Variants of a minibinder against an SRPBCC family protein

The target was an SRPBCC family protein from Candidatus Woesearchaeota. Its binding site was a mostly helical stretch rich in aromatic and aliphatic side chains. All structures and binding effects described here were computed, and none was measured.

Target sequence: MAILAASFRVKNKGTFDLKGLYEYLHLWVVEEGYASLSDPEFPEVFHSQHEFGKGLKEHIIWWRLERVPEKNNYYKYEIDLDWRTVAIKDVEIVYQGKKLKLANGELEISVYARIVPDYKGTWSKHWLLKHFNTLYWKVIMKSNFEKHKLELYREAYRLQETIKEYWKLMPGTEEPEHDVGFWPQEGIGE

Starting minibinder, 64 residues in three helices: GYERMLDEIERLIDEVARQFPGSEDARELVAERILEAYRAARSEEERELFARRMRRAFLRLLAA

The site ran from target T122 to K142, with H126 and W127 in a loop. At each step, a script edited the parent, meaning the best binder up to that point, and the variant was compared with that parent.

Step 1. I34V/L61Q changed I34 in helix 2, which touched target F132, and L61 in helix 3, which touched target H126. Predicted affinity improved over the parent, and both edits were carried forward. V34 still met F132, while Q61 made a backbone hydrogen bond with H126 and lay against target L129. A polar residue may have suited the edge of the target loop, but neither edit was tested alone here.

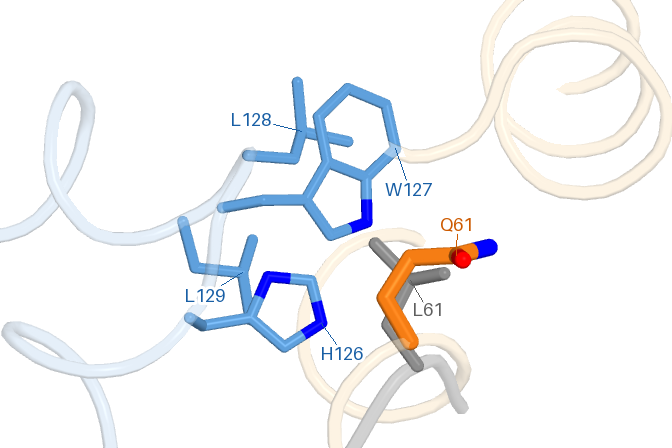
L61Q beside target H126, W127, L128 and L129, with the old side chain gray, the new one orange and target residues blue. Dashes in these pictures mark polar contacts in a single prediction; the text goes by what most predictions agree on, which may be fewer bonds.

Step 2. F20G/A31K changed loop residue F20, which grazed target W127, and A31 in helix 2, which rested on target F132. The modelled grip tightened greatly, and this variant became the parent. K31 reached target H131 as well as F132, and binder P21 settled against W127. Glycine may have eased the turn of the loop, while lysine offered a long side chain to lay along the rings.

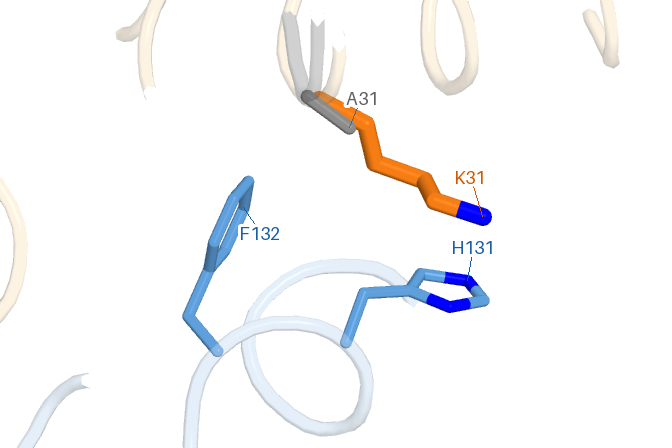
A31K with target H131 and F132.

Step 3. Y38F/F58L changed Y38 in helix 2, which touched target V139, and F58 in helix 3, which sat among target W123, L129, F132 and I140. The pair was a large loss for predicted binding and was dropped. F38 kept V139, whereas L58 no longer reached I140. That small difference in contacts did not explain so large an effect.

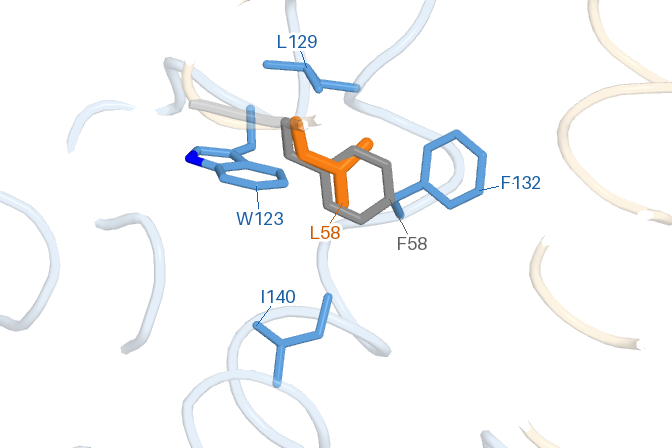
F58L with target W123, L129, F132 and I140, the parent overlaid on the variant's pose.

Step 4. F58W enlarged the ring held among target W123, L129, F132 and I140. Computed affinity diminished relative to the parent, so F58 stayed. W58 kept the same partners, but binder V34 lost target F132, and binder V16 and R27 lost target W127, with R27 moving to nearby residues. The bulkier indole probably fitted this hydrophobic pocket less comfortably.

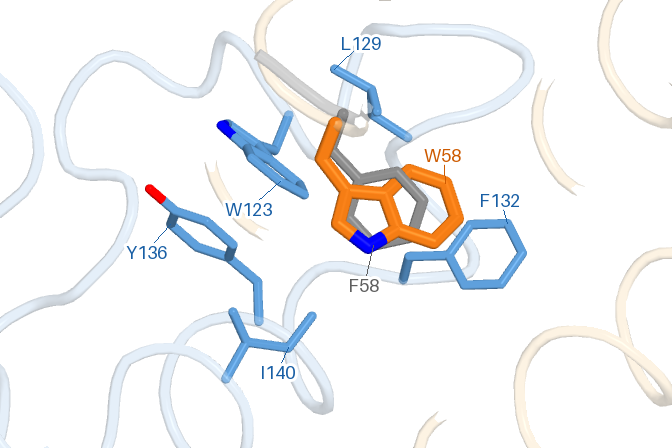
F58W with target W123, L129, F132, Y136 and I140.

Step 5. V34W/F58L replaced V34, which touched target F132, and F58, which shared that ring from within its pocket. The predicted grip loosened sharply, and the parent was kept. The variant could not be placed reliably on the target, so its contacts were unknown. Crowding by tryptophan at a position that had held valine was one plausible cause.

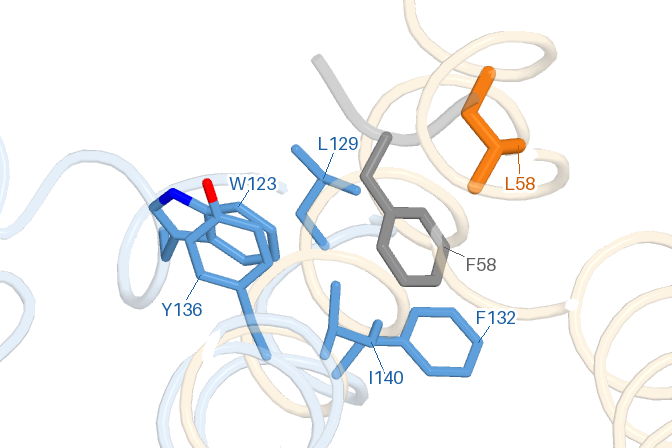
F58L with target W123, L129, F132, Y136 and I140, the variant overlaid on the parent's pose.

Step 6. F58D put an acid in place of the ring that contacted target W123, L129, F132 and I140. It was a large loss for modelled binding and was not kept. No dependable binding arrangement emerged. Burying a short carboxylate among nonpolar side chains would probably strip it of water without supplying a partner for its charge.

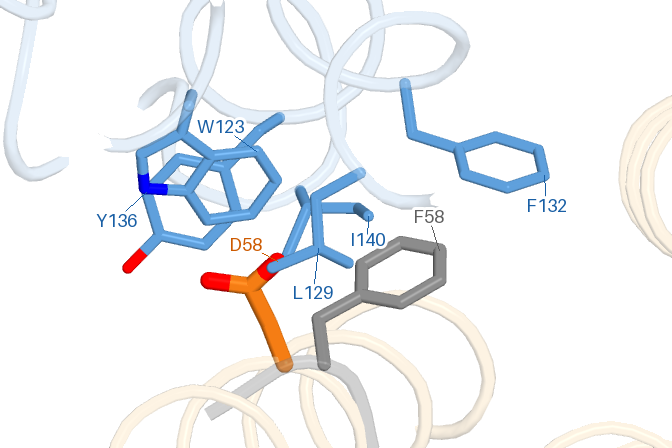
F58D with target W123, L129, F132, Y136 and I140, the variant superposed on the parent's pose.

Step 7. F58K exchanged the same ring, seated between target W123, L129, F132 and I140, for a basic side chain. Predicted affinity fell far below that of the parent, which was retained. The binder adopted a different pose, in which K58 had no lasting contact with the target. The pocket appeared to disfavor charge of either sign.

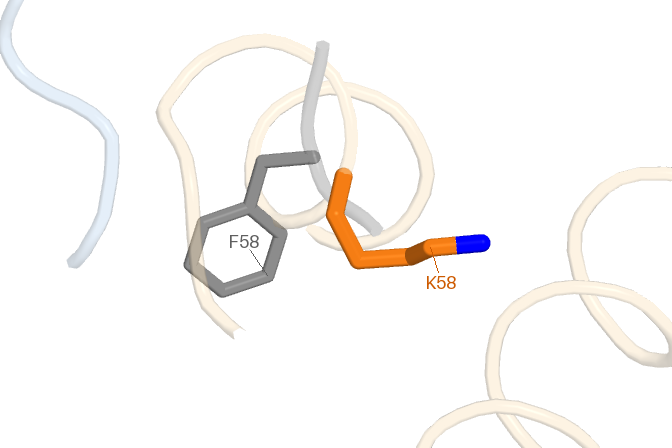
F58K, the parent overlaid on the variant's pose, with no target residue near enough to draw.

Step 8. V34I restored the starting residue where valine had touched target F132. The computed grip tightened, and the variant became the parent. I34 now lay against target L135 and I140, while binder R27 moved from target W127 to L128, H131 and F132. The extra methyl group probably filled the interface better. This suggested that L61Q had supplied the benefit in step 1, although the surrounding sequence had since changed.

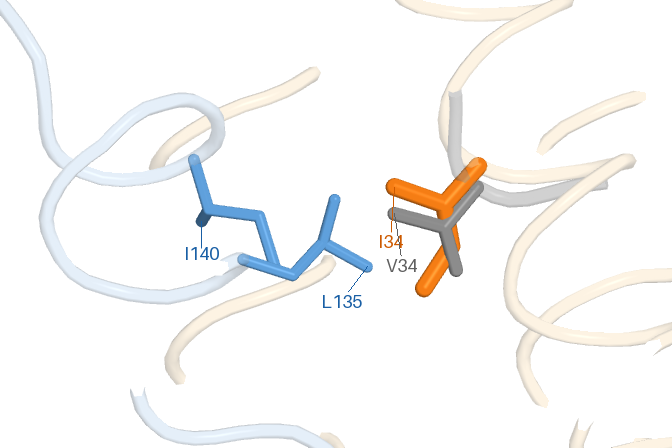
V34I with target L135 and I140, the earlier binder overlaid on the variant's pose.

Step 9. Y38M/R55I changed Y38, which touched target V139 and hydrogen-bonded to K142, and R55 in helix 3, which lay along target Y136 and M141. The pair was a loss for predicted binding and was set aside. M38 kept only V139, and I55 only M141. Both replacements may have lacked the reach to cover this end of the site, though their effects were not separated.

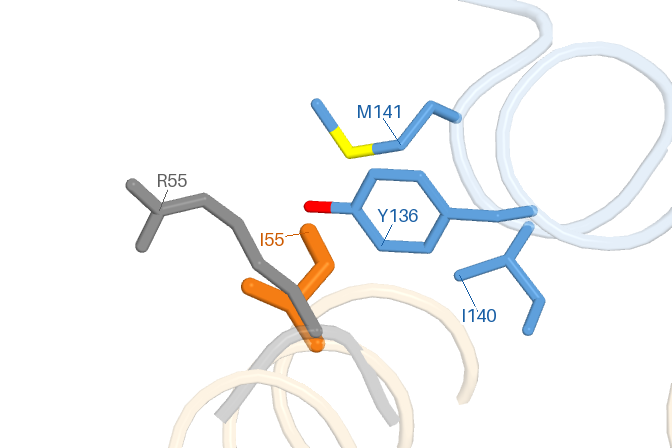
R55I with target Y136, I140 and M141.

Step 10. K31A/F58Y changed K31, which hydrogen-bonded to the backbone of target H131 and leaned on H131, F132 and L135, together with the pocket residue F58. Modelled affinity diminished greatly, and neither edit was kept. The variant's placement was too uncertain to assign contacts. Removing the lysine's interactions, burying a hydroxyl in the pocket, or both could have been responsible.

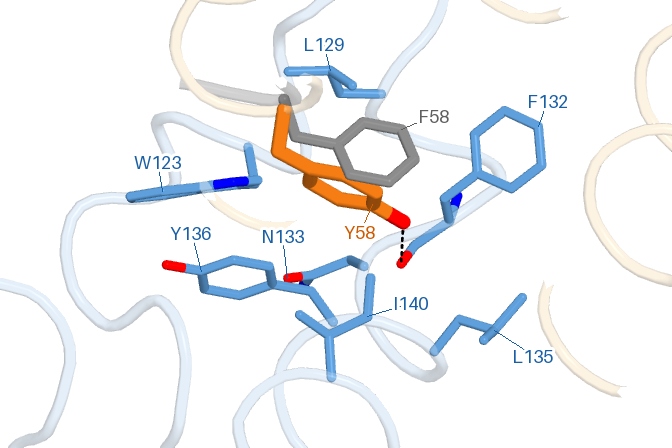
F58Y with target residues including W123, L129, F132, Y136 and I140.

Step 11. F58L, now alone, replaced the ring that touched target W123, L129, F132 and I140. The predicted grip neither tightened nor loosened appreciably, and the parent stood. L58 lost I140 but held the others, and binder I34 gained F132. An aromatic ring therefore seemed dispensable here. The losses in steps 3 and 5 probably involved the accompanying edits or the absence of I34.

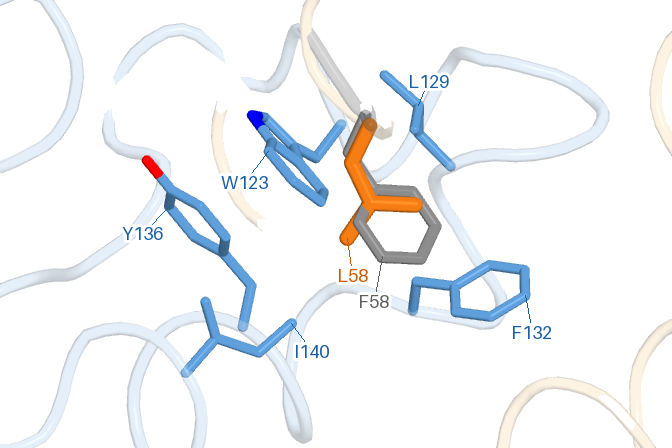
F58L with target W123, L129, F132, Y136 and I140.

Step 12. A17Q/L35G changed A17 in helix 1, which brushed target W127 and L128, and L35 in helix 2, which covered target L135 and V139. The pair was a loss for computed binding and was discarded. Q17 reached W127, but G35 made no stable contact, and binder K31 lost its hydrogen bond to target H131. Glycine may have both removed nonpolar surface and made the helix less stable.

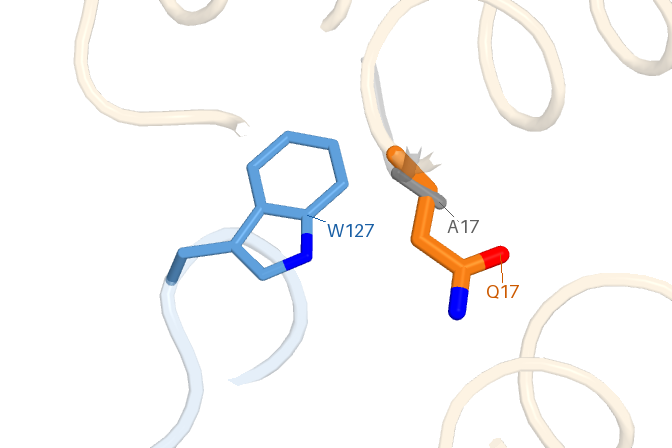
A17Q with target W127, the parent overlaid on the variant's pose.

Step 13. Y38F/L59M changed Y38, the partner of target V139 and K142, and L59 in helix 3, which touched target W123. Predicted affinity was roughly retained, and the parent was unchanged. F38 contacted V139 and K142 without the hydrogen bond, and M59 stayed on W123. Unless M59 compensated, the hydroxyl at position 38 seemed to contribute little in this parent.

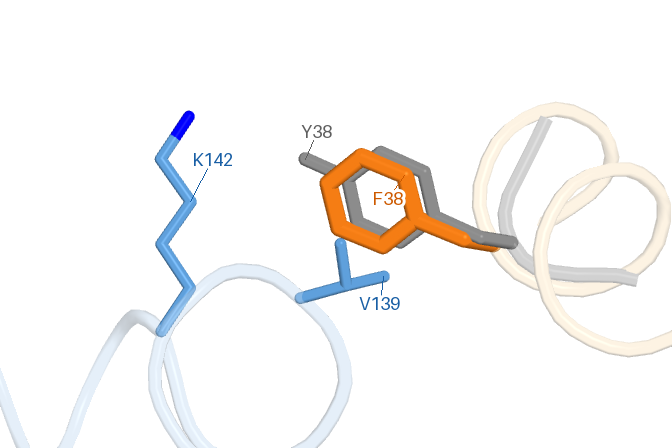
Y38F with target V139 and K142.

Step 14. M54Y/R55V changed neighbors in helix 3, with M54 touching target I140 and R55 touching target Y136 and M141. The modelled grip loosened greatly, and the variant was dropped. Y54 kept I140 and added target F132, while V55 lost Y136. The tyrosine may have crowded the interface despite its added contact, and valine offered less reach and a lower helix propensity than arginine.

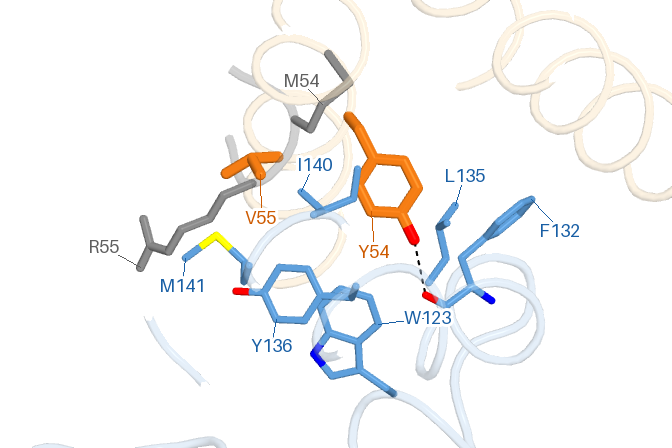
M54Y/R55V with target W123, F132, L135, Y136, I140 and M141.

Step 15. G20F returned phenylalanine to the binder loop, where glycine only skimmed target W127. It was a large loss for predicted binding, so G20 stayed. F20 found no persistent partner, while binder K31 lost target L135 and its hydrogen bond to target H131, which bonded to binder R27 instead. This edit isolated position 20 and suggested that glycine acted indirectly, through a loop shape that positioned helix 2.

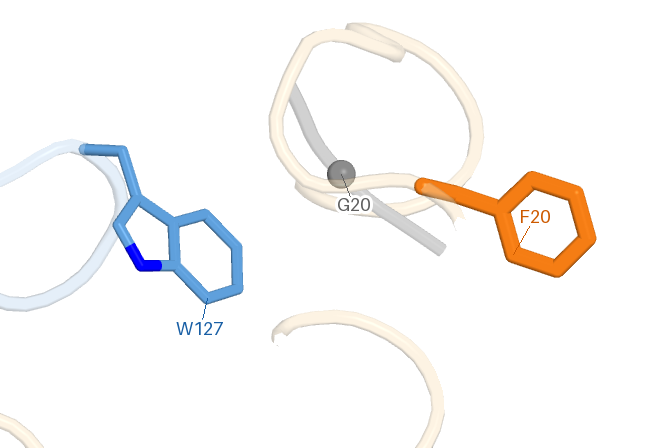
G20F with target W127.

Step 16. F50I/R55G changed F50 in helix 3, which covered target V139 and I140, and R55, which lay along target Y136 and M141. Computed affinity diminished relative to the parent, and neither edit was kept. I50 only grazed I140, and G55 had marginal contact with Y136 and I140. The smaller residues probably left this patch poorly covered.

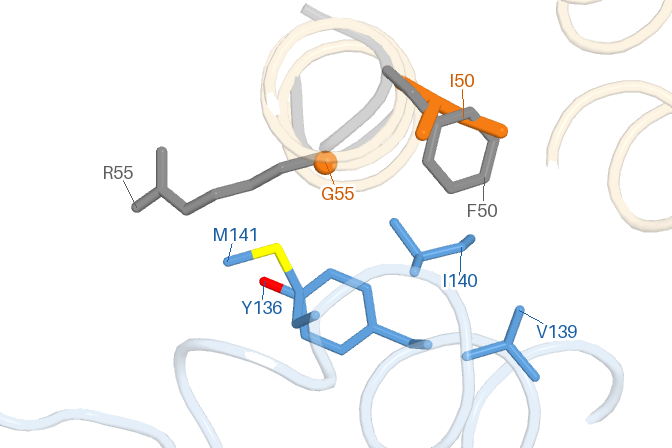
F50I/R55G with target Y136, V139, I140 and M141.

Step 17. M54I/F58M changed M54, which touched target I140, and F58, which met target W123, L129, F132 and I140. The predicted grip stayed about the same, and the parent was retained. I54 held I140, M58 kept all its partners except I140, and binder R55 gained a hydrogen bond to target Y136. Like leucine, methionine apparently supplied enough nonpolar bulk for the pocket.

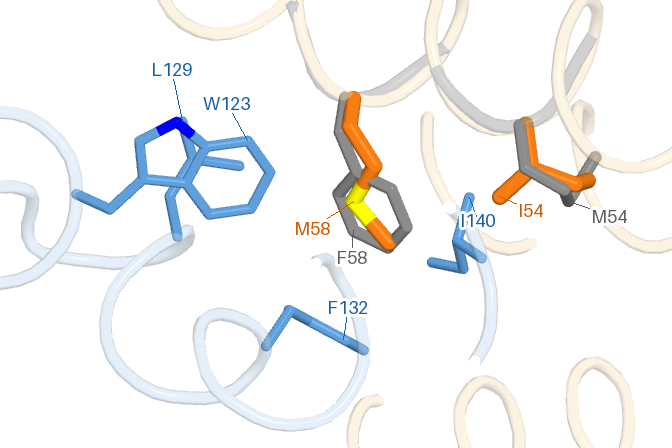
M54I/F58M with target W123, L129, F132 and I140.

The best design overall was the variant from step 8, which differed from the start by F20G/A31K/L61Q. It was predicted to bind far better than the start, and its interface was modelled with confidence.

Final sequence: GYERMLDEIERLIDEVARQGPGSEDARELVKERILEAYRAARSEEERELFARRMRRAFLRQLAA

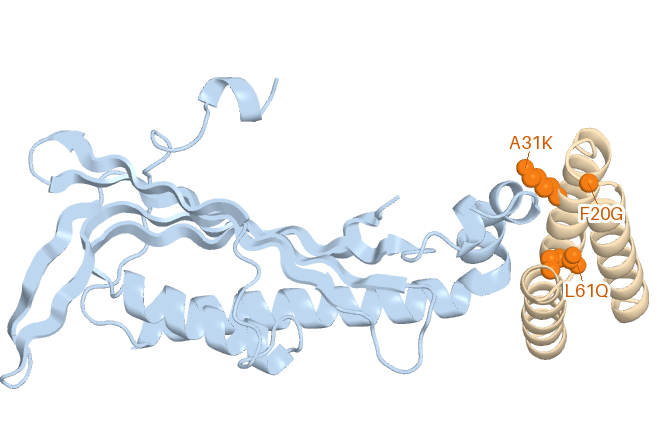
The whole final complex, with the target pale blue, the binder pale orange and side chains that differ from the start as orange spheres.

The predictions favored a closely fitted hydrophobic face on binder helices 2 and 3. At position 58, facing target W123, L129 and F132, they favored a medium-sized nonpolar residue. Phenylalanine served, and leucine or methionine (the latter with M54I) did about as well when I34 was present. Isoleucine was preferred to valine at 34, and together with L35, Y38, F50 and M54 it covered target L135, V139 and I140.

Around this core, the favored design placed long polar side chains: R27 and K31 near target H131, R55 along target Y136 and M141, and Q61 at target H126. None of these was tested singly. Glycine was strongly favored over phenylalanine at loop position 20, despite making little contact. The predictions argued against charge or tryptophan at 58. On the weaker evidence of paired edits, they also argued against large aromatic residues at 34 or 54, tyrosine at 58, and shorter side chains at 31, 35, 50 or 55.